Side-chain replacements in a minibinder for a YciI family protein

The target was a YciI family protein from Nevskia.

Target sequence: MKHFLVESTYLVPLATLETVRGAHRVYLQAGIDQGMVLCAGPQASGVGGVILVRGDSQETIEAFFASDPYVREGFARYRYVEFKPVLHAPLLADWTGAA

Starting binder sequence: MRFARAYDRVRRLVGEGDFDGALQVLLFIGAYELALGPEISAEDEARFERELDQSGAALAEMPPATRRRVLRRMLEALEAMARRRQ

The predicted pose of the binder on its target:
């Protein structure tokens, strides 16, 4: 089990992004329900978002996000940073574990 | 003073023959005008400039067909927004 910080960069104005934002959030909720996505939200600067995810490999995570409306439409570019969650709040022990 | 720097950028891009880049800037201006009106705050202007630069750099790295598809989707979203204001 590998853990990633995913940083999205919006490539279109917010109004354009909003045409698919509802579908994007539904897609991420499915990832949350599957236990892949821990949380997600827009950056305070407004230039993109942040998503915390886990999976078997970066390839698996990229395959999941290929169907994200933001990625599918070309409205956002995603960058992947793998990390090991060696420090975590007790609440997150299951999500940060080896599976 | 409404988007004066952005229109200067359009003028430069047209002069350089970068019509995809010029279109990208014009579509951003249109989206901001419809969402916020022609007068924008300093905070909104700073966000506009960051988003414009980030989008422009990313679109320039895309294959032309992909870049033009994104630009078309931006135009479609802008048209839909304009219709809702009628």
């Amino acid at each position: 089990m590998k853990h990633f910080l995913v940083e999205s960069t919006y490539l279109v104005p917010l109004a354009t992004l909003e045409t698919v934002r509802g579908a994007h959030r539904v897609y991420l909720q499915a990832g949350i329900d599957q236990g892949m996505v821990l949380c997600a939200g827009p950056q305070a600067s407004g230039v993109g978002g942040v998503i915390l995810v886990r999976g078997d490999s970066q390839e698996t995570i990229e395959a999941f996000f290929a169907s994200d409306p933001y990625v599918r439409e070309g409205f956002a570019r995603y960058r992947y940073v793998e990390f090991k969650p060696v420090l975590h709040a007790p609440l997150l022990a299951d999500w940060t574990g080896a599976a | 003073m409404r988007f004066a720097r952005a229109y200067d950028r359009v003028r430069r891009l047209v002069g350089e023959g970068d019509f995809d880049g010029a279109l990208q800037v014009l579509l951003f201006i249109g989206a901001y005008e419809l969402a916020l009106g022609p007068e924008i705050s300093a905070e909104d202007e700073a966000r506009f400039e960051r988003e414009l630069d980030q989008s422009g750099a990313a679109l320039a790295e895309m294959p032309p067909a992909t870049r033009r598809r994104v630009l078309r989707r931006m135009l479609e979203a802008l048209e839909a927004m304009a219709r809702r204001r009628q």

All structures and binding effects described here were computed, not measured, and may be mistaken.

The first candidate put aspartate in place of the binder's Met74, a helix 4 residue that lay against the target's Val12 and Pro13. Predicted affinity fell sharply relative to the starting design, which remained the incumbent, the best design so far. No reliable bound arrangement emerged, probably because burying a short, charged side chain against nonpolar residues strips away its water without compensation.

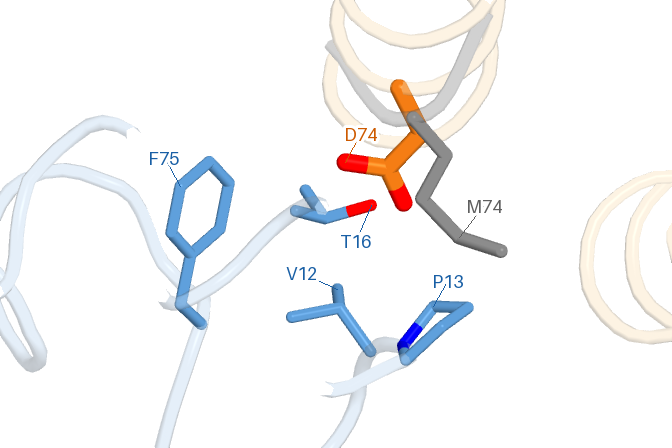
Aspartate in place of binder Met74, overlaid on the earlier pose near target Val12, Pro13, Thr16 and Phe75, with the old side chain gray, the new one orange and target residues blue. These views use one predicted model apiece and draw its polar contacts as dashes; some don't hold up in repeat predictions, and the text doesn't count them.

In helix 3, the next candidate had glycine in place of Gln54 and alanine in place of Ser55. The glutamine had touched target Thr9 and hydrogen-bonded to the backbone of Tyr10 and Val47; the serine had touched target Leu11 and bonded to its backbone. Predicted binding was essentially unchanged, and the incumbent stayed. Gly54 only grazed Thr9, while Ala55 still met Leu11. Contacts gained elsewhere, including binder Met62 with target Arg77, may have offset the lost bonds.

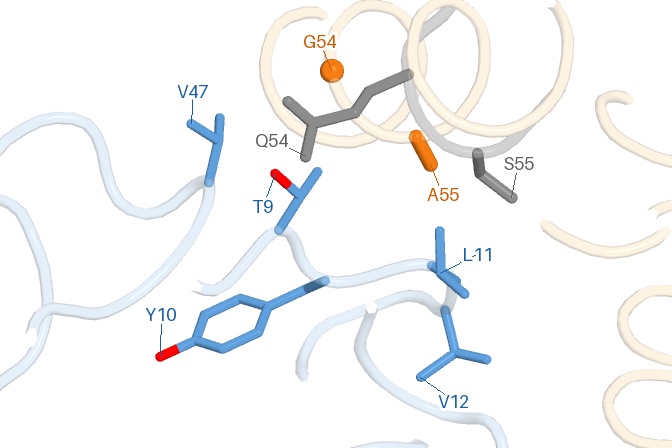
Glycine and alanine in place of binder Gln54 and Ser55, with target Thr9, Tyr10, Leu11 and Val47.

Glycine in place of the binder's Glu61 altered a helix 3 residue that formed a salt bridge with target Arg77. Predicted affinity held about level, so the replacement was not kept. The glycine made no lasting contact, suggesting that the bridge contributed little, as is common where water competes for both charges.

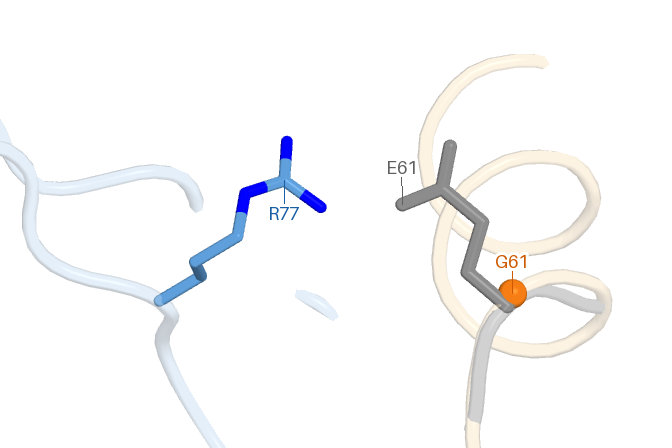
Glycine in place of binder Glu61, with target Arg77.

Another candidate put glutamine in place of Met74, the binder residue beside target Val12 and Pro13. Predicted binding was improved, and this became the incumbent. Gln74 retained contact with Val12 and hydrogen-bonded to the backbone of target Gly74. The binder also shifted, bringing its Leu59 against target Leu11 and its Met62 against target Arg77, while its Gln54 let go of Thr9 and Tyr10. Glutamine probably suited the site by offering methionine's reach and a hydrogen-bonding tip without aspartate's charge.

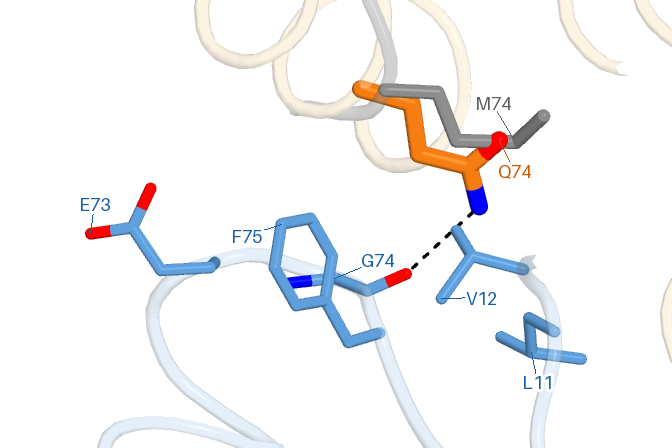
Glutamine in place of binder Met74, with the old binder overlaid on the new pose near target Val12, Gly74 and Phe75.

Farther along helix 4 came arginine in place of Met81, which by then rested against target Thr16 and Thr19. Predicted affinity rose, and the replacement was carried forward. Arg81 kept the Thr19 contact and hydrogen-bonded to Thr16. A flexible chain with a polar end plausibly suited threonines, which present both a methyl and a hydroxyl group.

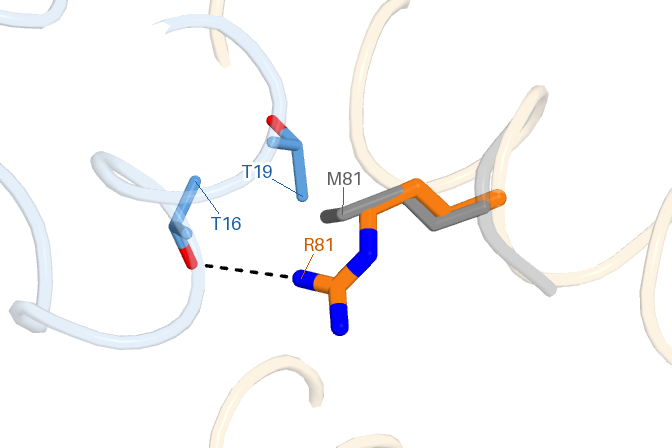
Arginine in place of binder Met81, with target Thr16 and Thr19.

One candidate combined glycine in place of Ala35, in helix 2, with asparagine in place of Glu51, in helix 3. The alanine had brushed target Ala15, and the glutamate target Pro13 and Leu14. The result was a large predicted loss, and both were discarded. The complex could not be modelled with confidence. Such faint contacts hardly explained this, although both new residues tend to weaken helices.

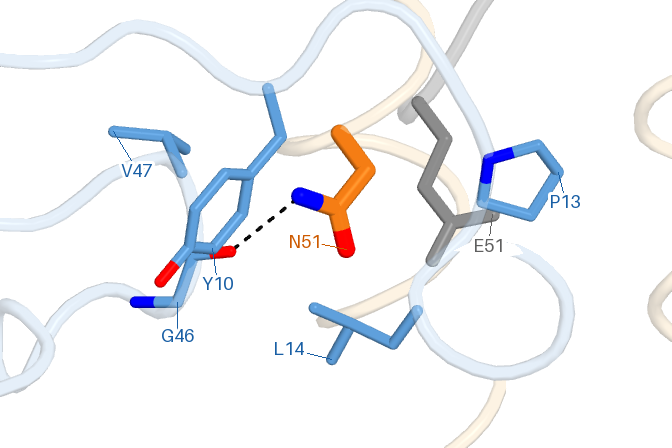
Asparagine in place of binder Glu51, with target Pro13, Leu14 and Val47.

Histidine in place of Gln24 changed a helix 2 position with no regular target contact. Predicted affinity decreased, and the incumbent stood. His24 lightly touched target Leu11, while the binder's Ser55 lost its hydrogen bond to that residue and its Arg73 lost a salt bridge to target Glu73. The ring may have nudged the interface out of alignment.

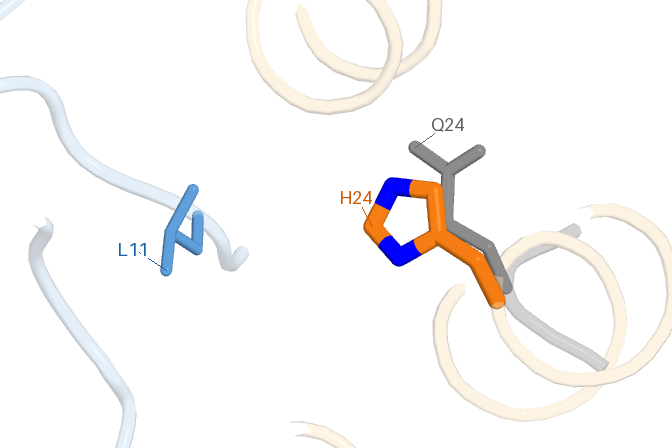
Histidine in place of binder Gln24, with target Leu11.

Next came histidine in place of the binder's Arg73, which lay along target Glu73 and formed that salt bridge from helix 4. Predicted binding was reduced, so arginine stayed. His73 still touched Glu73 and hydrogen-bonded to the backbone of target Arg72, but the bridge was gone. A shorter, mostly neutral side chain was probably a poorer partner for the glutamate.

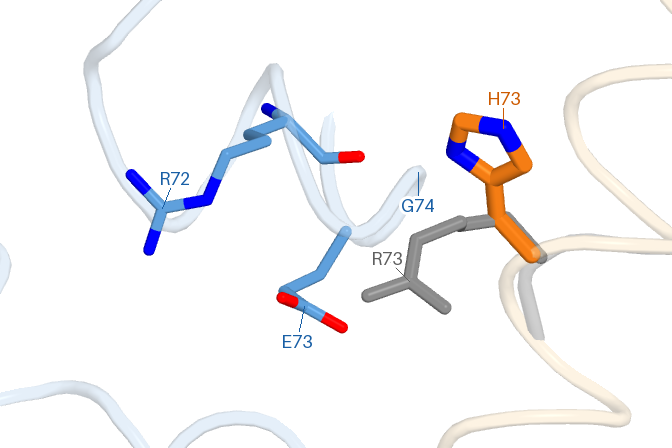
Histidine in place of binder Arg73, with target Arg72, Glu73 and Gly74.

The following candidate had serine in place of the binder's Gln54, then in contact with target Val47. Predicted affinity fell, and it was set aside. Ser54 still reached Val47, and binder Arg50 and Gln74 gained backbone hydrogen bonds, but Ser55 lost its bond to target Leu11. Since glycine had been tolerated here in an earlier pair, shortening alone was not a clear explanation.

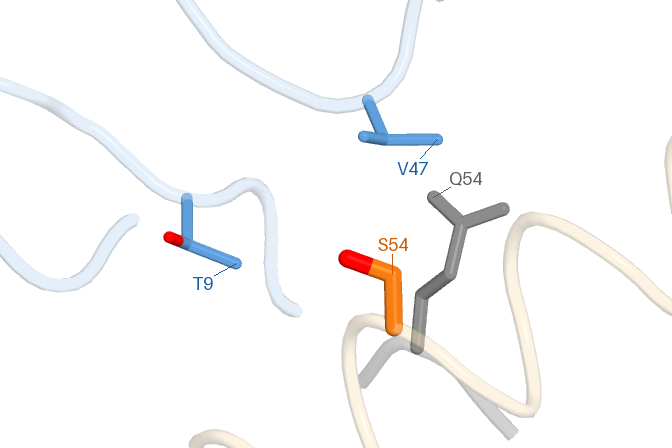
Serine in place of binder Gln54, with target Thr9 and Val47.

In the loop after helix 3, a candidate put phenylalanine in place of Met62, which touched target Leu11 and Arg77. Predicted affinity dropped steeply, leaving the incumbent as it was. Phe62 touched the same residues, and binder Glu61 even gained a salt bridge to target Arg79, so the contacts did not account for the result. A rigid ring may have fitted less comfortably than a flexible methionine.

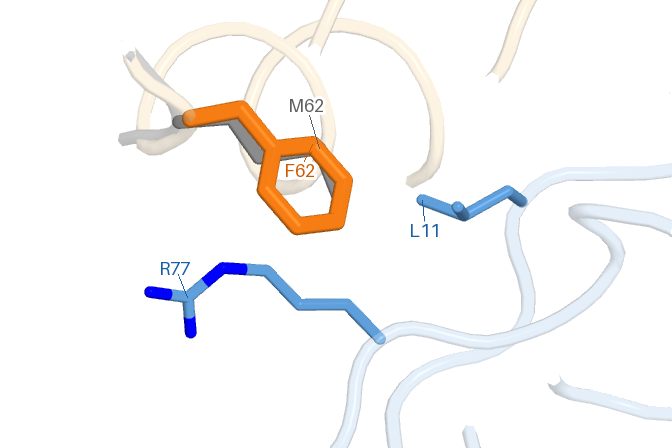
Phenylalanine in place of binder Met62, with target Leu11 and Arg77.

Leucine in place of the binder's Phe28 was paired with lysine in place of its Glu51. From helix 2, the phenylalanine had covered target Leu11, Val12 and Pro13, while the glutamate had skimmed Pro13 and Leu14. Predicted binding was greatly reduced, and neither was retained. The binder found no dependable placement. Loss of the broad aromatic surface was a plausible cause, but both poorly faring pairs so far had changed Glu51, so blame could not be assigned.

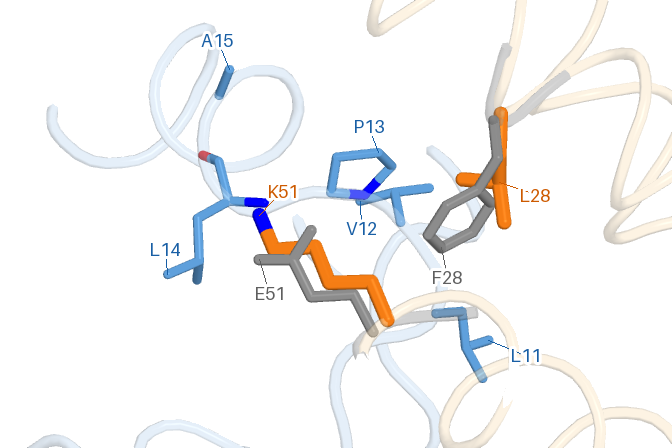
Leucine and lysine in place of binder Phe28 and Glu51, overlaid on the earlier pose near target Leu11, Val12, Pro13 and Leu14.

A further candidate carried tryptophan in place of Tyr32, a helix 2 neighbor of target Pro13, and lysine in place of Glu61, the partner of target Arg77. Predicted affinity was about the same, and the incumbent remained. Trp32 preserved the proline contact, whereas Lys61 scarcely reached Arg77. Binder Ala31 and Ala35 gained contacts while Phe28, Arg73 and Arg81 each lost one, perhaps an even trade. Again the Glu61 bridge appeared dispensable.

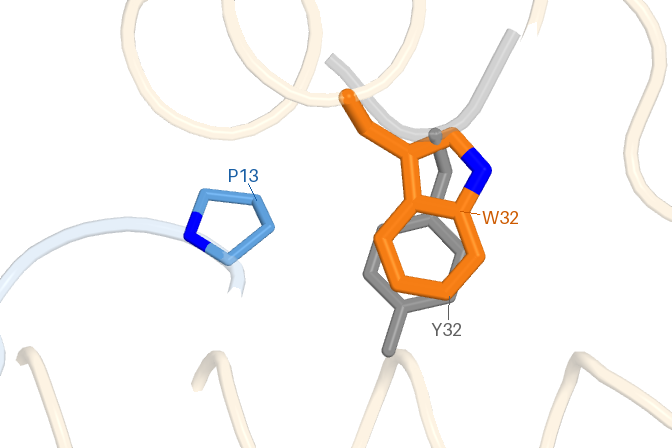
Tryptophan in place of binder Tyr32, with target Pro13.

Within helix 4, alanine in place of Val70 came with histidine in place of Ala77. The old residues had touched target Gly74 and Phe75, respectively. The pair gave a predicted gain and formed the new incumbent. Both contacts survived, and His77 added a hydrogen bond to target Thr19, although binder Arg81 lost its bond to Thr16. Histidine's polar ring plausibly suited a spot between an aromatic residue and a hydroxyl, but neither replacement was tested alone.

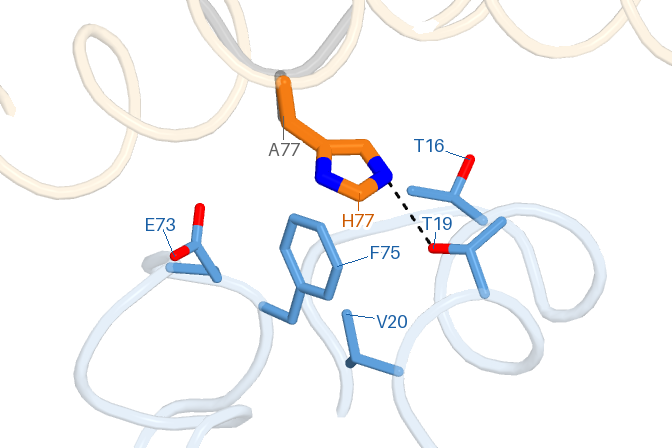
Histidine in place of binder Ala77, with target Thr16, Thr19 and Phe75.

Isoleucine in place of the binder's Val10 changed a helix 1 residue that had no sustained contact with the target. Predicted binding was effectively unchanged, and valine was kept. The isoleucine made no steady contact either, so its extra carbon presumably had little to offer the interface.

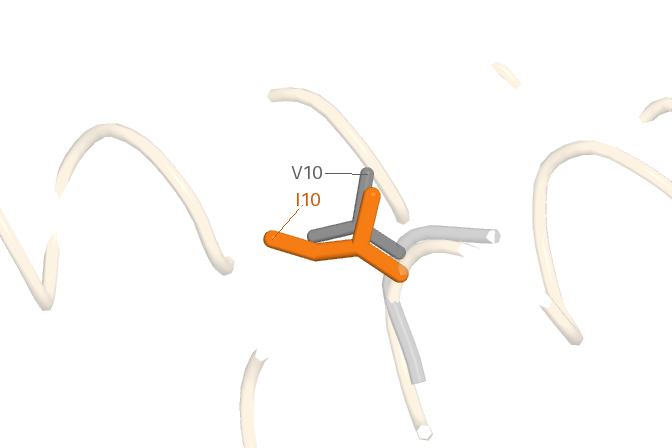
Isoleucine in place of binder Val10, with no target residue near enough to draw.

Another candidate had phenylalanine in place of the binder's Ala31, which sat against target Pro13, and tyrosine in place of its Ser55, which touched and hydrogen-bonded to target Leu11. Predicted affinity decreased greatly, and the pair was dropped. The model gave no trustworthy complex. Either large ring could have crowded the target loop where a small residue had fitted.

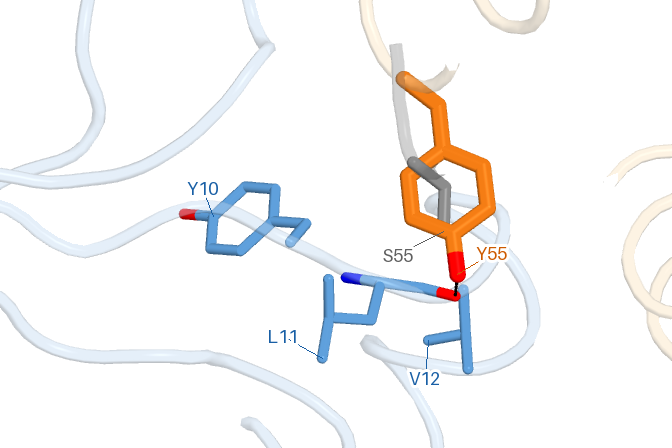
Tyrosine in place of binder Ser55, with target Tyr10, Leu11 and Val12.

Tyrosine in place of the binder's Arg81 revisited the residue resting on target Thr19. This brought a predicted loss, so arginine remained. Tyr81 touched Thr19 too, leaving no obvious explanation in the contacts. Arginine's advantage over both methionine and tyrosine may have reflected its combination of flexibility and charge.

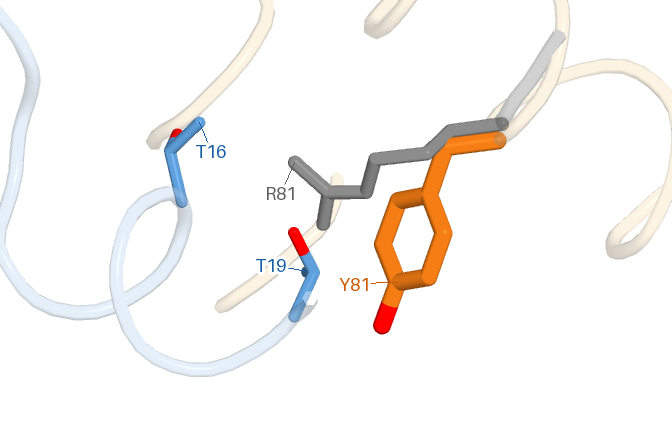
Tyrosine in place of binder Arg81, with target Thr16 and Thr19.

Then came arginine in place of the binder's Gln74, which touched target Val12 and Phe75 and bonded to the backbone of target Gly74. Predicted binding was much reduced, and glutamine stayed. No convincing docked structure resulted. With methionine tolerated, glutamine preferred and both charged residues disfavored, this largely nonpolar site seemed to reject charge, though arginine's bulk may also have mattered.

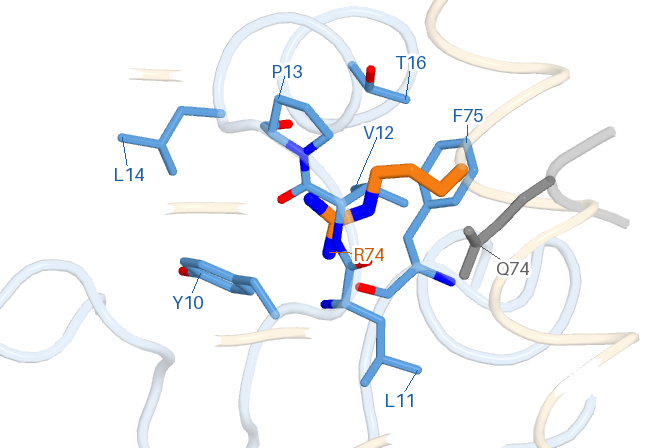
Arginine in place of binder Gln74, overlaid on the earlier pose near target Val12, Pro13 and Phe75.

Asparagine in place of the binder's Ser55 altered, this time alone, the residue hydrogen-bonded to the backbone of target Leu11. Predicted affinity fell a long way, and the incumbent held. Asn55 touched target Tyr10 and Leu11 but bonded to the backbone of Val12 instead. Alanine had been tolerated in one pair and tyrosine disfavored in another, so small size probably mattered more than the particular bond.

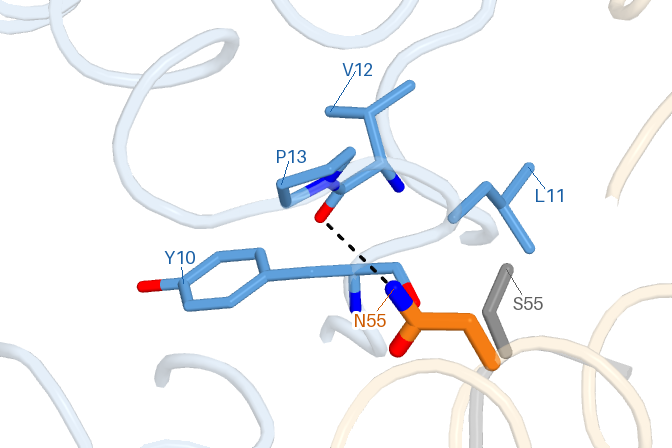
Asparagine in place of binder Ser55, with target Tyr10, Leu11, Val12 and Pro13.

A candidate with glutamate in place of the binder's Ala80 changed a helix 4 residue lacking any consistent target contact. Predicted affinity hardly moved, and the replacement was not adopted. Glu80 likewise stayed clear of the target, its charge probably accommodated by water.

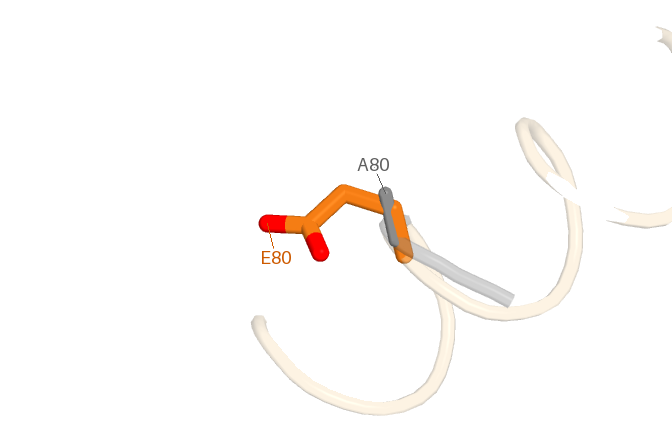
Glutamate in place of binder Ala80, with no target residue near enough to draw.

The best design overall therefore carried Ala70, Gln74, His77 and Arg81, all in helix 4. Its predicted binding was greatly improved over the start, and its interface was modelled with confidence.

Final binder sequence: MRFARAYDRVRRLVGEGDFDGALQVLLFIGAYELALGPEISAEDEARFERELDQSGAALAEMPPATRRRALRRQLEHLEARARRRQ

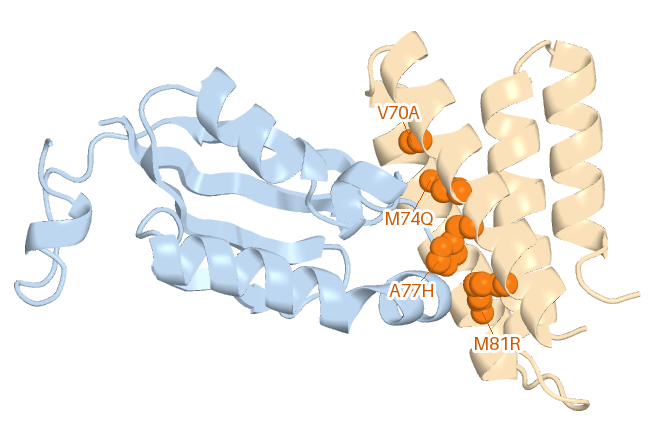
The whole final complex, with the target pale blue, the binder pale orange and side chains that differ from the start as orange spheres.

The predictions favored a close, largely nonpolar fit around the target's Leu11, Val12 and Pro13. The binder supplied this through Phe28, Ala31, an aromatic residue at 32, Leu59 and a flexible Met62, with a small side chain at 55, where serine could bond to the target's backbone. At binder position 74 they favored neutral glutamine, which reached both Val12 and the backbone of target Gly74. They also favored arginine at 73 opposite target Glu73, arginine at 81 beside target Thr19, and Ala70 together with His77, whose ring met target Thr19 and Phe75.

The predictions argued against charge at binder position 74, larger residues at 55, phenylalanine at 62, tyrosine at 81, histidine at 24 or 73, and serine at 54. Changes at 28, 31, 35 and 51 called for caution, though they had fared poorly only in pairs. The salt bridge from position 61 seemed optional, and the replacements at 10 and 80 made little difference.